# Editing a minibinder against an archaeal peptidase A2 domain

The target is a peptidase A2 domain-containing protein from a Candidatus Aenigmatarchaeota archaeon.

Target sequence: MEIVKKAKISVNGKSEEIEAVIDTGADRTMVEEDILLRIGAIHMGNWKVQSMGEFKDVKPVYGVMIEVDGIGFPLTVFGGKKNLIGHDFLQLGKAIINEETGELKLTKSWIEM

Starting binder: QDPNVKFLIKLLKMALVIFPLSENRERDIKSMIRRLKGFGNMSERQKRALIDQVKDTVMEVQQ

Backbone model:
């Protein structure tokens, strides 16, 4: 059963709401690159991902605030072709996933000091 | 003031709280935050170098 959540992504006063799949198998969150560019997400660099030892896959990385159910974190995410909330966000929010109901609960928030 | 600077400060502050950092890395990040707060007083070359240093550091600590 696939868990889909609405997320707000924002940077510097611009935001968009997206629907993202909760993907516990993804180490890093991914957001569609055209959305990141539209809101002016900060290009942080490129991450080189080696696949099968023969080809380096290069993924652009952006800084953006991601908020789910009122709980948000500043994060670096891959720009790609889909919207996935990965292990990075879930760990920051200390997520509890109910496998029977498919529900997600976040138990920790970021408070900037 | 550059709005990207404010967001980069947020990323650096989160890194100080969440990641296990060496004393040297922690000191460097705090210095970067201090320099970012004075960003407007820098030359264009100094601004670019600082932004690059900050981005590299954030990418490195999150691997």
């Amino acid at each position: 059963m696939e868990i889909v959540k609405k997320a707000k992504i924002s940077v510097n006063g611009k935001s968009e709401e997206i629907e993202a799949v909760i993907d516990t198998g993804a180490d890093r969150t991914m957001v569609e690159e055209d959305i990141l560019l539209r809101i002016g997400a900060i290009h942080m660099g490129n991450w080189k991902v080696q696949s099968m030892g023969e080809f380096k896959d290069v993924k652009p990385v952006y800084g953006v605030m991601i908020e789910v159910d009122g709980i948000g974190f500043p994060l670096t995410v891959f720009g790609g072709k889909k919207n996935l909330i990965g292990h990075d966000f879930l760990q920051l929010g200390k997520a509890i996933i109910n496998e029977e109901t498919g529900e997600l609960k976040l138990t920790k928030s970021w408070i900037e000091m | 003031q550059d709005p990207n600077v404010k967001f980069l400060i947020k990323l650096l502050k989160m890194a100080l709280v969440i990641f296990p950092l060496s004393e040297n890395r922690e000191r460097d990040i705090k210095s970067m935050i201090r320099r970012l707060k004075g960003f407007g007083n820098m030359s264009e070359r100094q601004k670019r170098a600082l932004i690059d240093q900050v981005k590299d550091t954030v990418m490195e600590v999150q691997q």

All structures and outcomes here are computed predictions about the interface, not measurements.

## K55L, M59W and Q63W

In the binder's third helix, Lys55 hydrogen-bonds to the target's His43 backbone and touches Met44, while Met59 meets Met44, Gly45 and Val61. Terminal Gln63 touches target Trp47. What follows when all three become large and hydrophobic?

The modelled interface deteriorates sharply. The binder shifts, both tryptophans reaching target Asp27. Leucine cannot make lysine's hydrogen bond, and the added bulk may force the move.

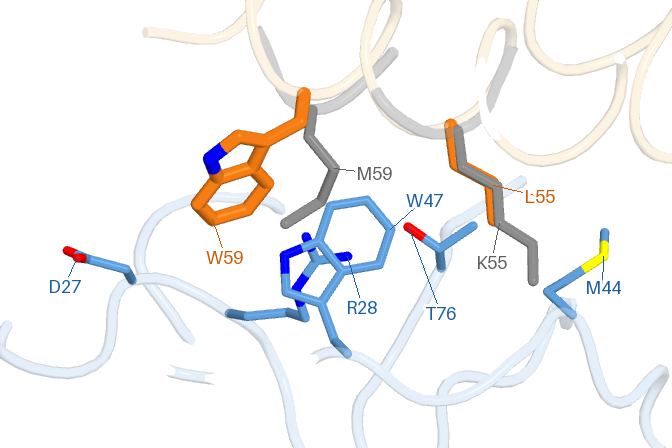
M59W and K55L near target Asp27, Arg28, Met44 and Trp47, the parent overlaid on the new pose, with old side chains gray, new ones orange and target residues blue. Only one of the repeated predictions is pictured each time, with dashes for its possible hydrogen bonds; the text goes by what most predictions agree on, which may be fewer bonds.

## F7H and K10R

In the binder's first helix, Phe7 fills a target patch of Val11, Ile42, Gly63, Val64, Met65 and Pro74, and Lys10 pairs with target Glu112. How does this mutant compare?

Its modelled interface deteriorates greatly. His7 keeps those neighbours and hydrogen-bonds to Val64's backbone, and Arg10 keeps the salt bridge. The contacts don't explain the loss, though burying polar histidine may be costly.

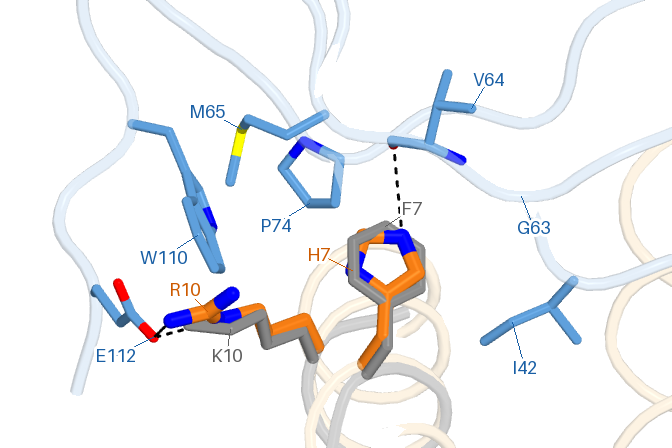
F7H and K10R beside target Ile42, Val64, Met65, Pro74 and Glu112.

## K13I and K55V

Binder Lys13, in the first helix, only grazes target Trp110, Glu112 and Met113, whereas Lys55 bonds to His43's backbone. What do branched hydrophobic replacements do?

The modelled interface deteriorates severely, and the binder cannot be placed reliably. Losing Lys55's hydrogen bond is again a possible cause.

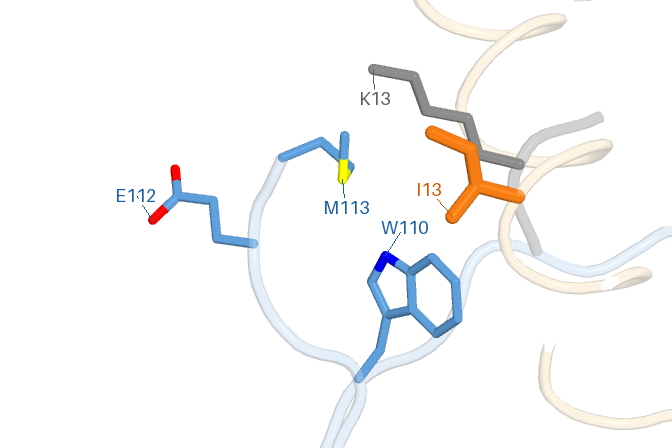
K13I with target Trp110, Glu112 and Met113.

## N4K, K10H and L11K

Binder Asn4, in the opening loop, hydrogen-bonds to target Asn12 and touches Ile42. Lys10 pairs with Glu112, and Leu11 rests against target Met44, Pro74 and Leu75. How does the mutant fare?

The modelled interface deteriorates drastically, with no trustworthy pose. A charge among Leu11's nonpolar partners is a likely culprit.

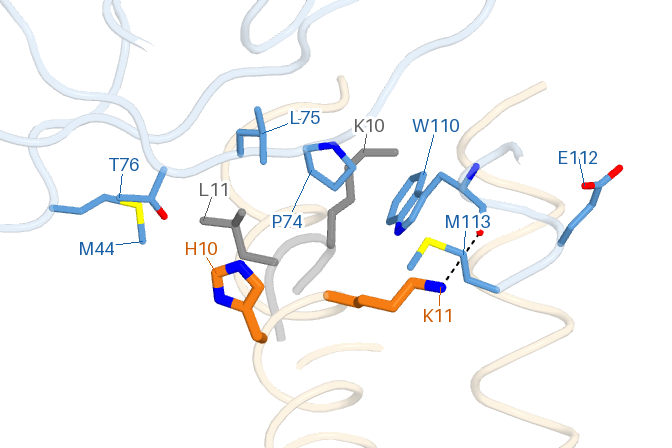
L11K and K10H with target Met44, Pro74, Leu75 and Glu112.

## N4V, K13E and Q62N

Binder Asn4 bonds to target Asn12, and Lys13 is peripheral. Gln62, ending the third helix, hydrogen-bonds to target Thr76 and, through its own backbone, Arg28. What changes?

The modelled interface holds about level, and the parent stays. The Asn12 and Thr76 bonds vanish, but Glu13 reaches target Met113 and Asn62 meets Trp47, perhaps compensating.

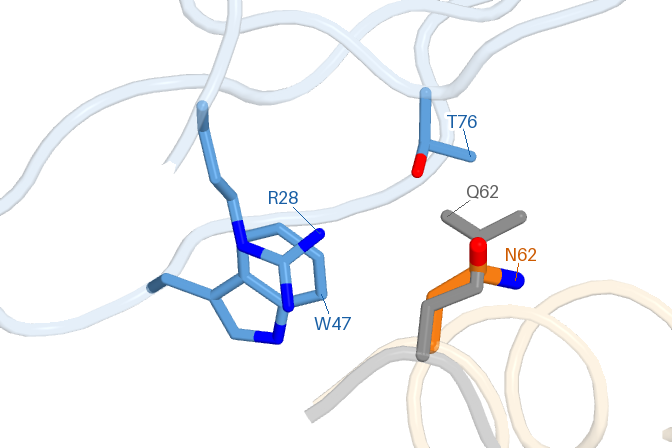
Q62N among target Arg28, Trp47 and Thr76.

## P3L, L8E and K13R

Binder Pro3, in the opening loop, touches target Asn12, first-helix Leu8 lies against Met44, and Lys13 hardly engages. What is the net effect?

The modelled interface deteriorates heavily. Arg13 gains target Trp110 and a bond to Met113's backbone, but Leu3 has no steady partner and Glu8 merely brushes Ile42. A carboxylate probably suits that greasy surface poorly.

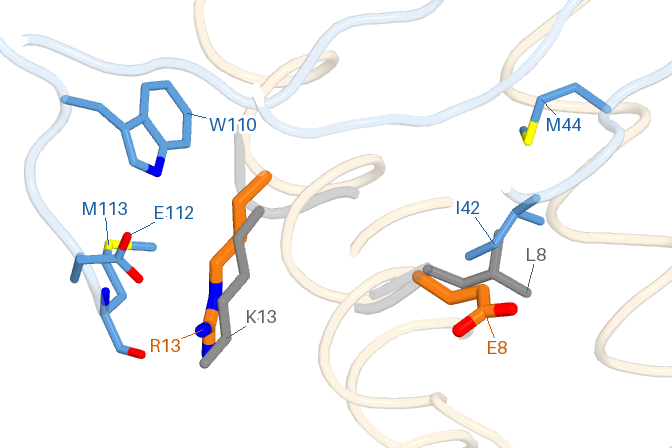
K13R and L8E with target Ile42, Met44, Trp110 and Met113.

## P3T, L11F and K13H

Binder Pro3 touches target Asn12, Leu11 spans Met44, Pro74 and Leu75, and Lys13 skims Trp110. Where does this mutant land?

The modelled interface deteriorates. Thr3 hydrogen-bonds to Asn12 and His13 remains marginal, but Phe11 misses Met44, and binder Phe7 loses target Val11 and Met65. The larger ring may unseat the helix.

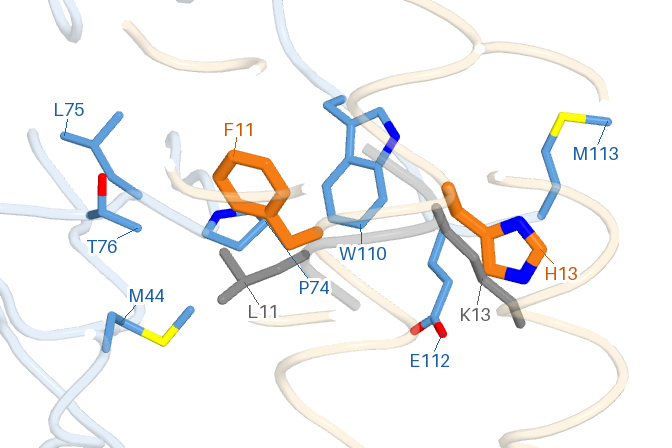
L11F and K13H with target Met44, Pro74, Leu75 and Trp110.

## F7Y, L8D and Q63M

Binder Phe7 occupies the target patch around Ile42, Leu8 touches Met44, and Gln63 touches Trp47. What happens when all three change?

The modelled interface deteriorates steeply, leaving the pose uncertain. An acid at position 8 is again suspect.

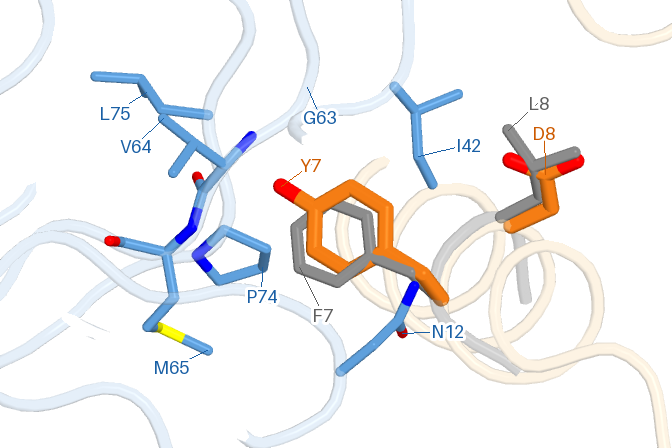
F7Y and L8D overlaid on the parent's pose, near target Ile42, Val64, Met65 and Pro74.

## F7Y and L8F

What if binder Phe7, beside target Ile42, again becomes tyrosine, while Leu8, on Met44, turns aromatic?

The modelled interface is essentially unchanged, so the parent remains. Tyr7 bonds to the target's Val64 and Leu75 backbones and Phe8 covers Ile42 and Met44, but binder Leu11 loses Met44 and Leu75. Tyrosine is tolerable here, which points to L8D or Q63M in the previous mutant.

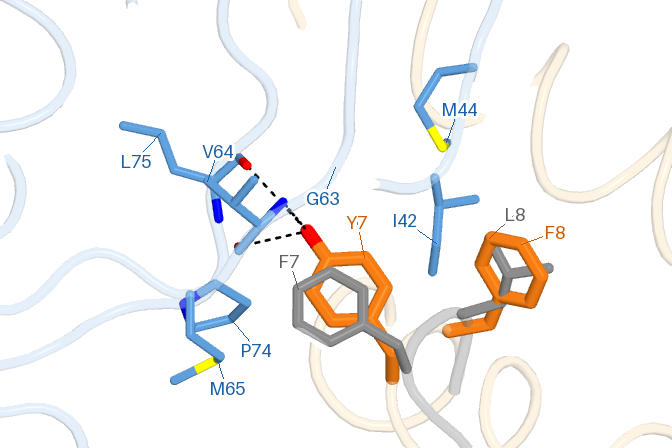
F7Y and L8F against target Ile42, Met44, Val64 and Leu75.

## F7L and V17K

Binder Phe7 sits among target Val11, Ile42 and Met65, and first-helix Val17 touches Trp110. What do leucine and lysine bring?

The modelled interface improves, and this mutant becomes the parent. Leu7 keeps the patch except Pro74, Lys17 still touches Trp110, and binder Leu8 gains Ile42, although Lys10's salt bridge disappears. Leucine may seat the helix better, but neither edit is tested alone.

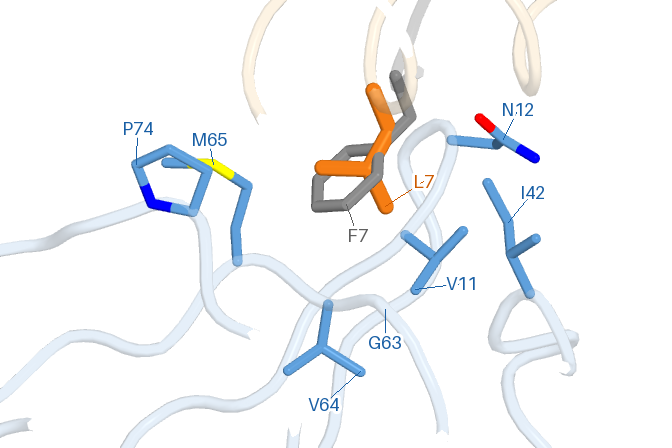
F7L with target Val11, Ile42, Val64, Met65 and Pro74.

## K10R and M14G

Binder Lys10 now touches target Pro74, while first-helix Met14 contacts Phe73, Pro74, Leu92 and Trp110. How does the new parent take these edits?

The modelled interface deteriorates badly. Arg10 retains Pro74, but Gly14 scarcely reaches anything. Glycine probably leaves a hydrophobic gap and loosens the helix.

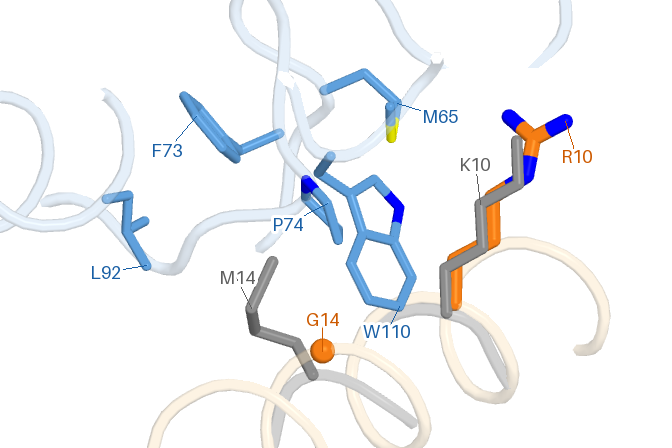
M14G and K10R near target Phe73, Pro74, Leu92 and Trp110.

## V58I and Q62E

In the binder's third helix, Val58 touches target Met44, while Gln62 bonds to Arg28 and Thr76 and meets Trp47. What comes of an extra methyl group and a charge?

The modelled interface neither improves nor deteriorates appreciably, and the parent is kept. Ile58 stays on Met44. Glu62 forms a salt bridge with Arg28 and keeps Thr76 but loses Trp47, possibly an even trade.

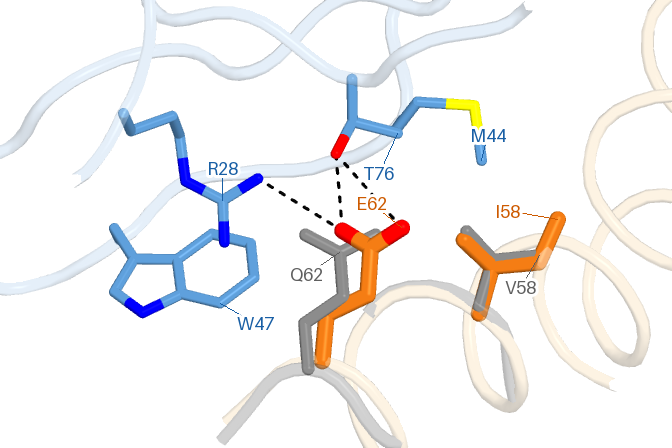
Q62E and V58I beside target Arg28, Met44, Trp47 and Thr76.

## M14R, K17R and M59S

Binder Met14 and Lys17 share target Trp110, and Met59 covers Met44, Gly45 and Val61. How do these polar replacements perform?

The modelled interface deteriorates despite new hydrogen bonds: Arg14 to the target's Pro74 backbone, Arg17 to Ile111's backbone and Ser59 to Trp47. These may not repay placing a charge beside target Leu92.

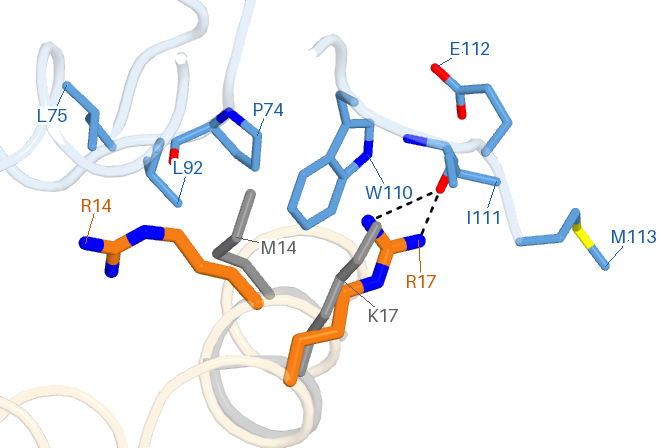
M14R and K17R with target Pro74, Leu92, Trp110 and Ile111.

## K13E, I18L and Q62R

Binder Lys13 grazes target Trp110, first-helix Ile18 touches Leu92, and Gln62 bonds to Arg28 and Thr76. What results?

Here the modelled interface deteriorates. Glu13 meets Trp110 and Leu18 keeps Leu92. Arg62 pairs with target Asp88 but lies close to Arg28, where repulsion may outweigh the gain.

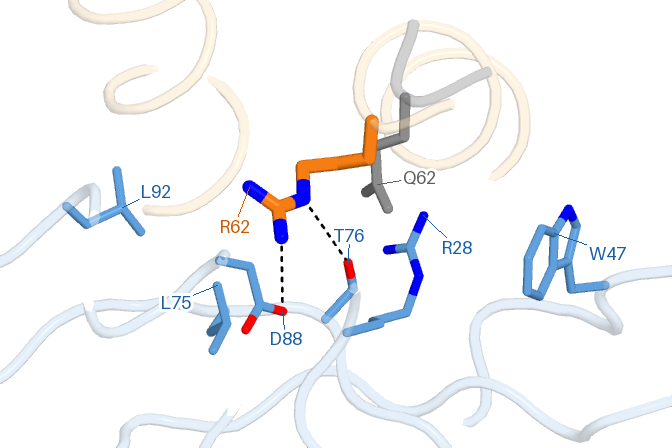
Q62R among target Arg28, Thr76 and Asp88.

## N4D, D52K and M59K

Binder Asn4 engages target Asn12 and Ile42, third-helix Asp52 has no steady partner, and Met59 lies over Met44, Gly45 and Val61. What does rearranging charges do?

The modelled interface improves, making this mutant the parent. Asp4 touches target Val11 and bonds to Asn12's backbone, Lys59 moves to Trp47, and Lys52 stays free. Binder Leu7 regains Pro74 and Val58 adds Trp47. Both ends may sit better, though no single edit can be credited.

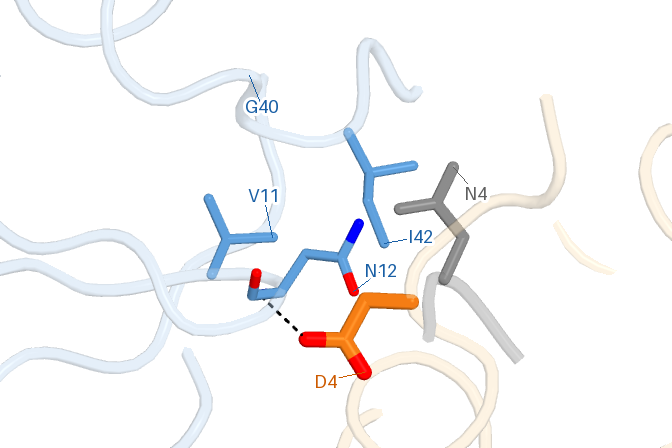
N4D near target Val11, Asn12 and Ile42.

## L8Y, K10Q and K59I

Binder Leu8 touches target Ile42 and Met44, Lys10 touches Pro74 and Trp110, and Lys59 touches Trp47. How does this combination compare?

The modelled interface deteriorates substantially. Tyr8 loses Met44, Gln10 loses Trp110, and Ile59 swaps Trp47 for Met44 and Val61. Reduced packing along the first helix may be responsible.

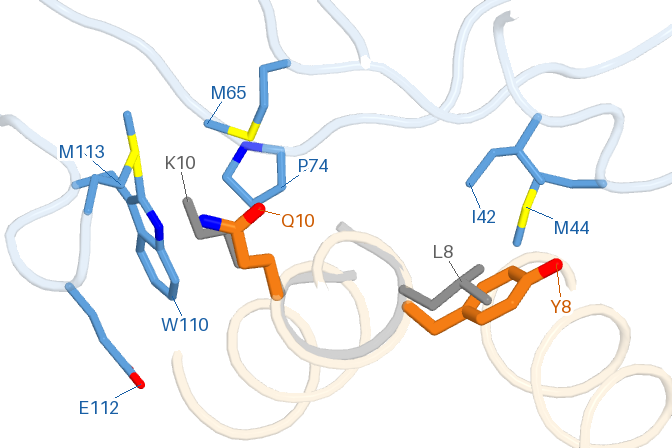
K10Q and L8Y with target Ile42, Met44, Pro74 and Trp110.

## K10M, K13E and M14L

Binder Lys10 touches target Pro74 and Trp110, Lys13 touches Met113, and Met14 contacts Phe73, Pro74, Leu92 and Trp110. What do these edits yield?

The modelled interface improves, and the edits are kept. Met10 adds target Met65, Glu13 meets Trp110, and Leu14 retains all but Phe73. Binder Lys17 gains a bond to Met113's backbone. A more continuous hydrophobic face plausibly helps, though the edits are not separated.

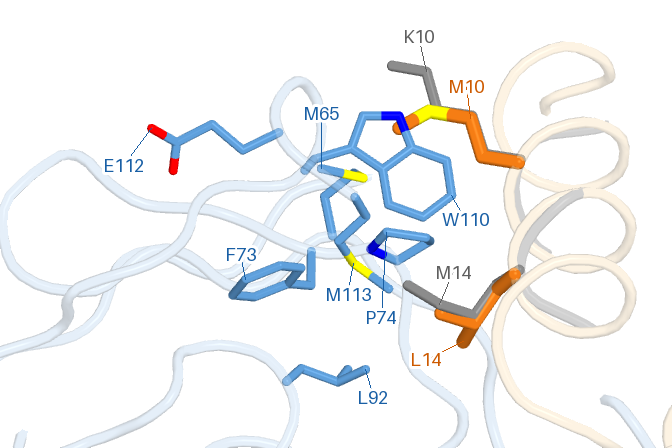
M14L and K10M against target Met65, Pro74, Leu92 and Trp110.

## What the target wants

That last mutant is the best overall, with a confidently modelled interface greatly improved over the start. It carries N4D, F7L, K10M, K13E, M14L, V17K, D52K and M59K.

Final binder: QDPDVKLLIMLLELALKIFPLSENRERDIKSMIRRLKGFGNMSERQKRALIKQVKDTVKEVQQ

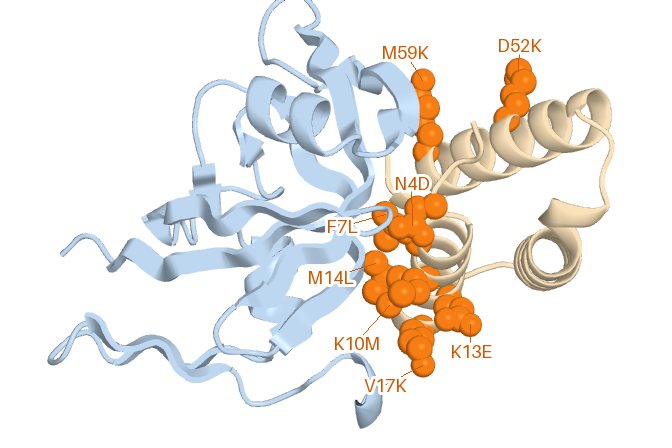
The final complex, target pale blue and binder pale orange, with side chains changed from the start as orange spheres.

Because edits came in groups, these preferences are inferences. The predictions favor an aliphatic face on the binder's first helix: Leu7 and Leu8 by target Ile42, Met10 by Met65, Leu11 across Met44, Pro74 and Leu75, and Leu14 and Ile18 by Leu92. At the edges they favor binder Asp4 beside target Asn12, and Lys17 along Trp110.

On the binder's third helix, they favor Lys55 bonding to the target's His43 backbone, Val58 and Lys59 against Trp47, and glutamine, or about equally glutamate, at 62 facing Arg28 and Thr76.

They disfavor charges at binder positions 8, 11 and 14, histidine at 7, glycine at 14, hydrophobic replacements for Lys55, and arginine at 62. Extra hydrogen bonds do not appear to compensate for disturbed hydrophobic packing.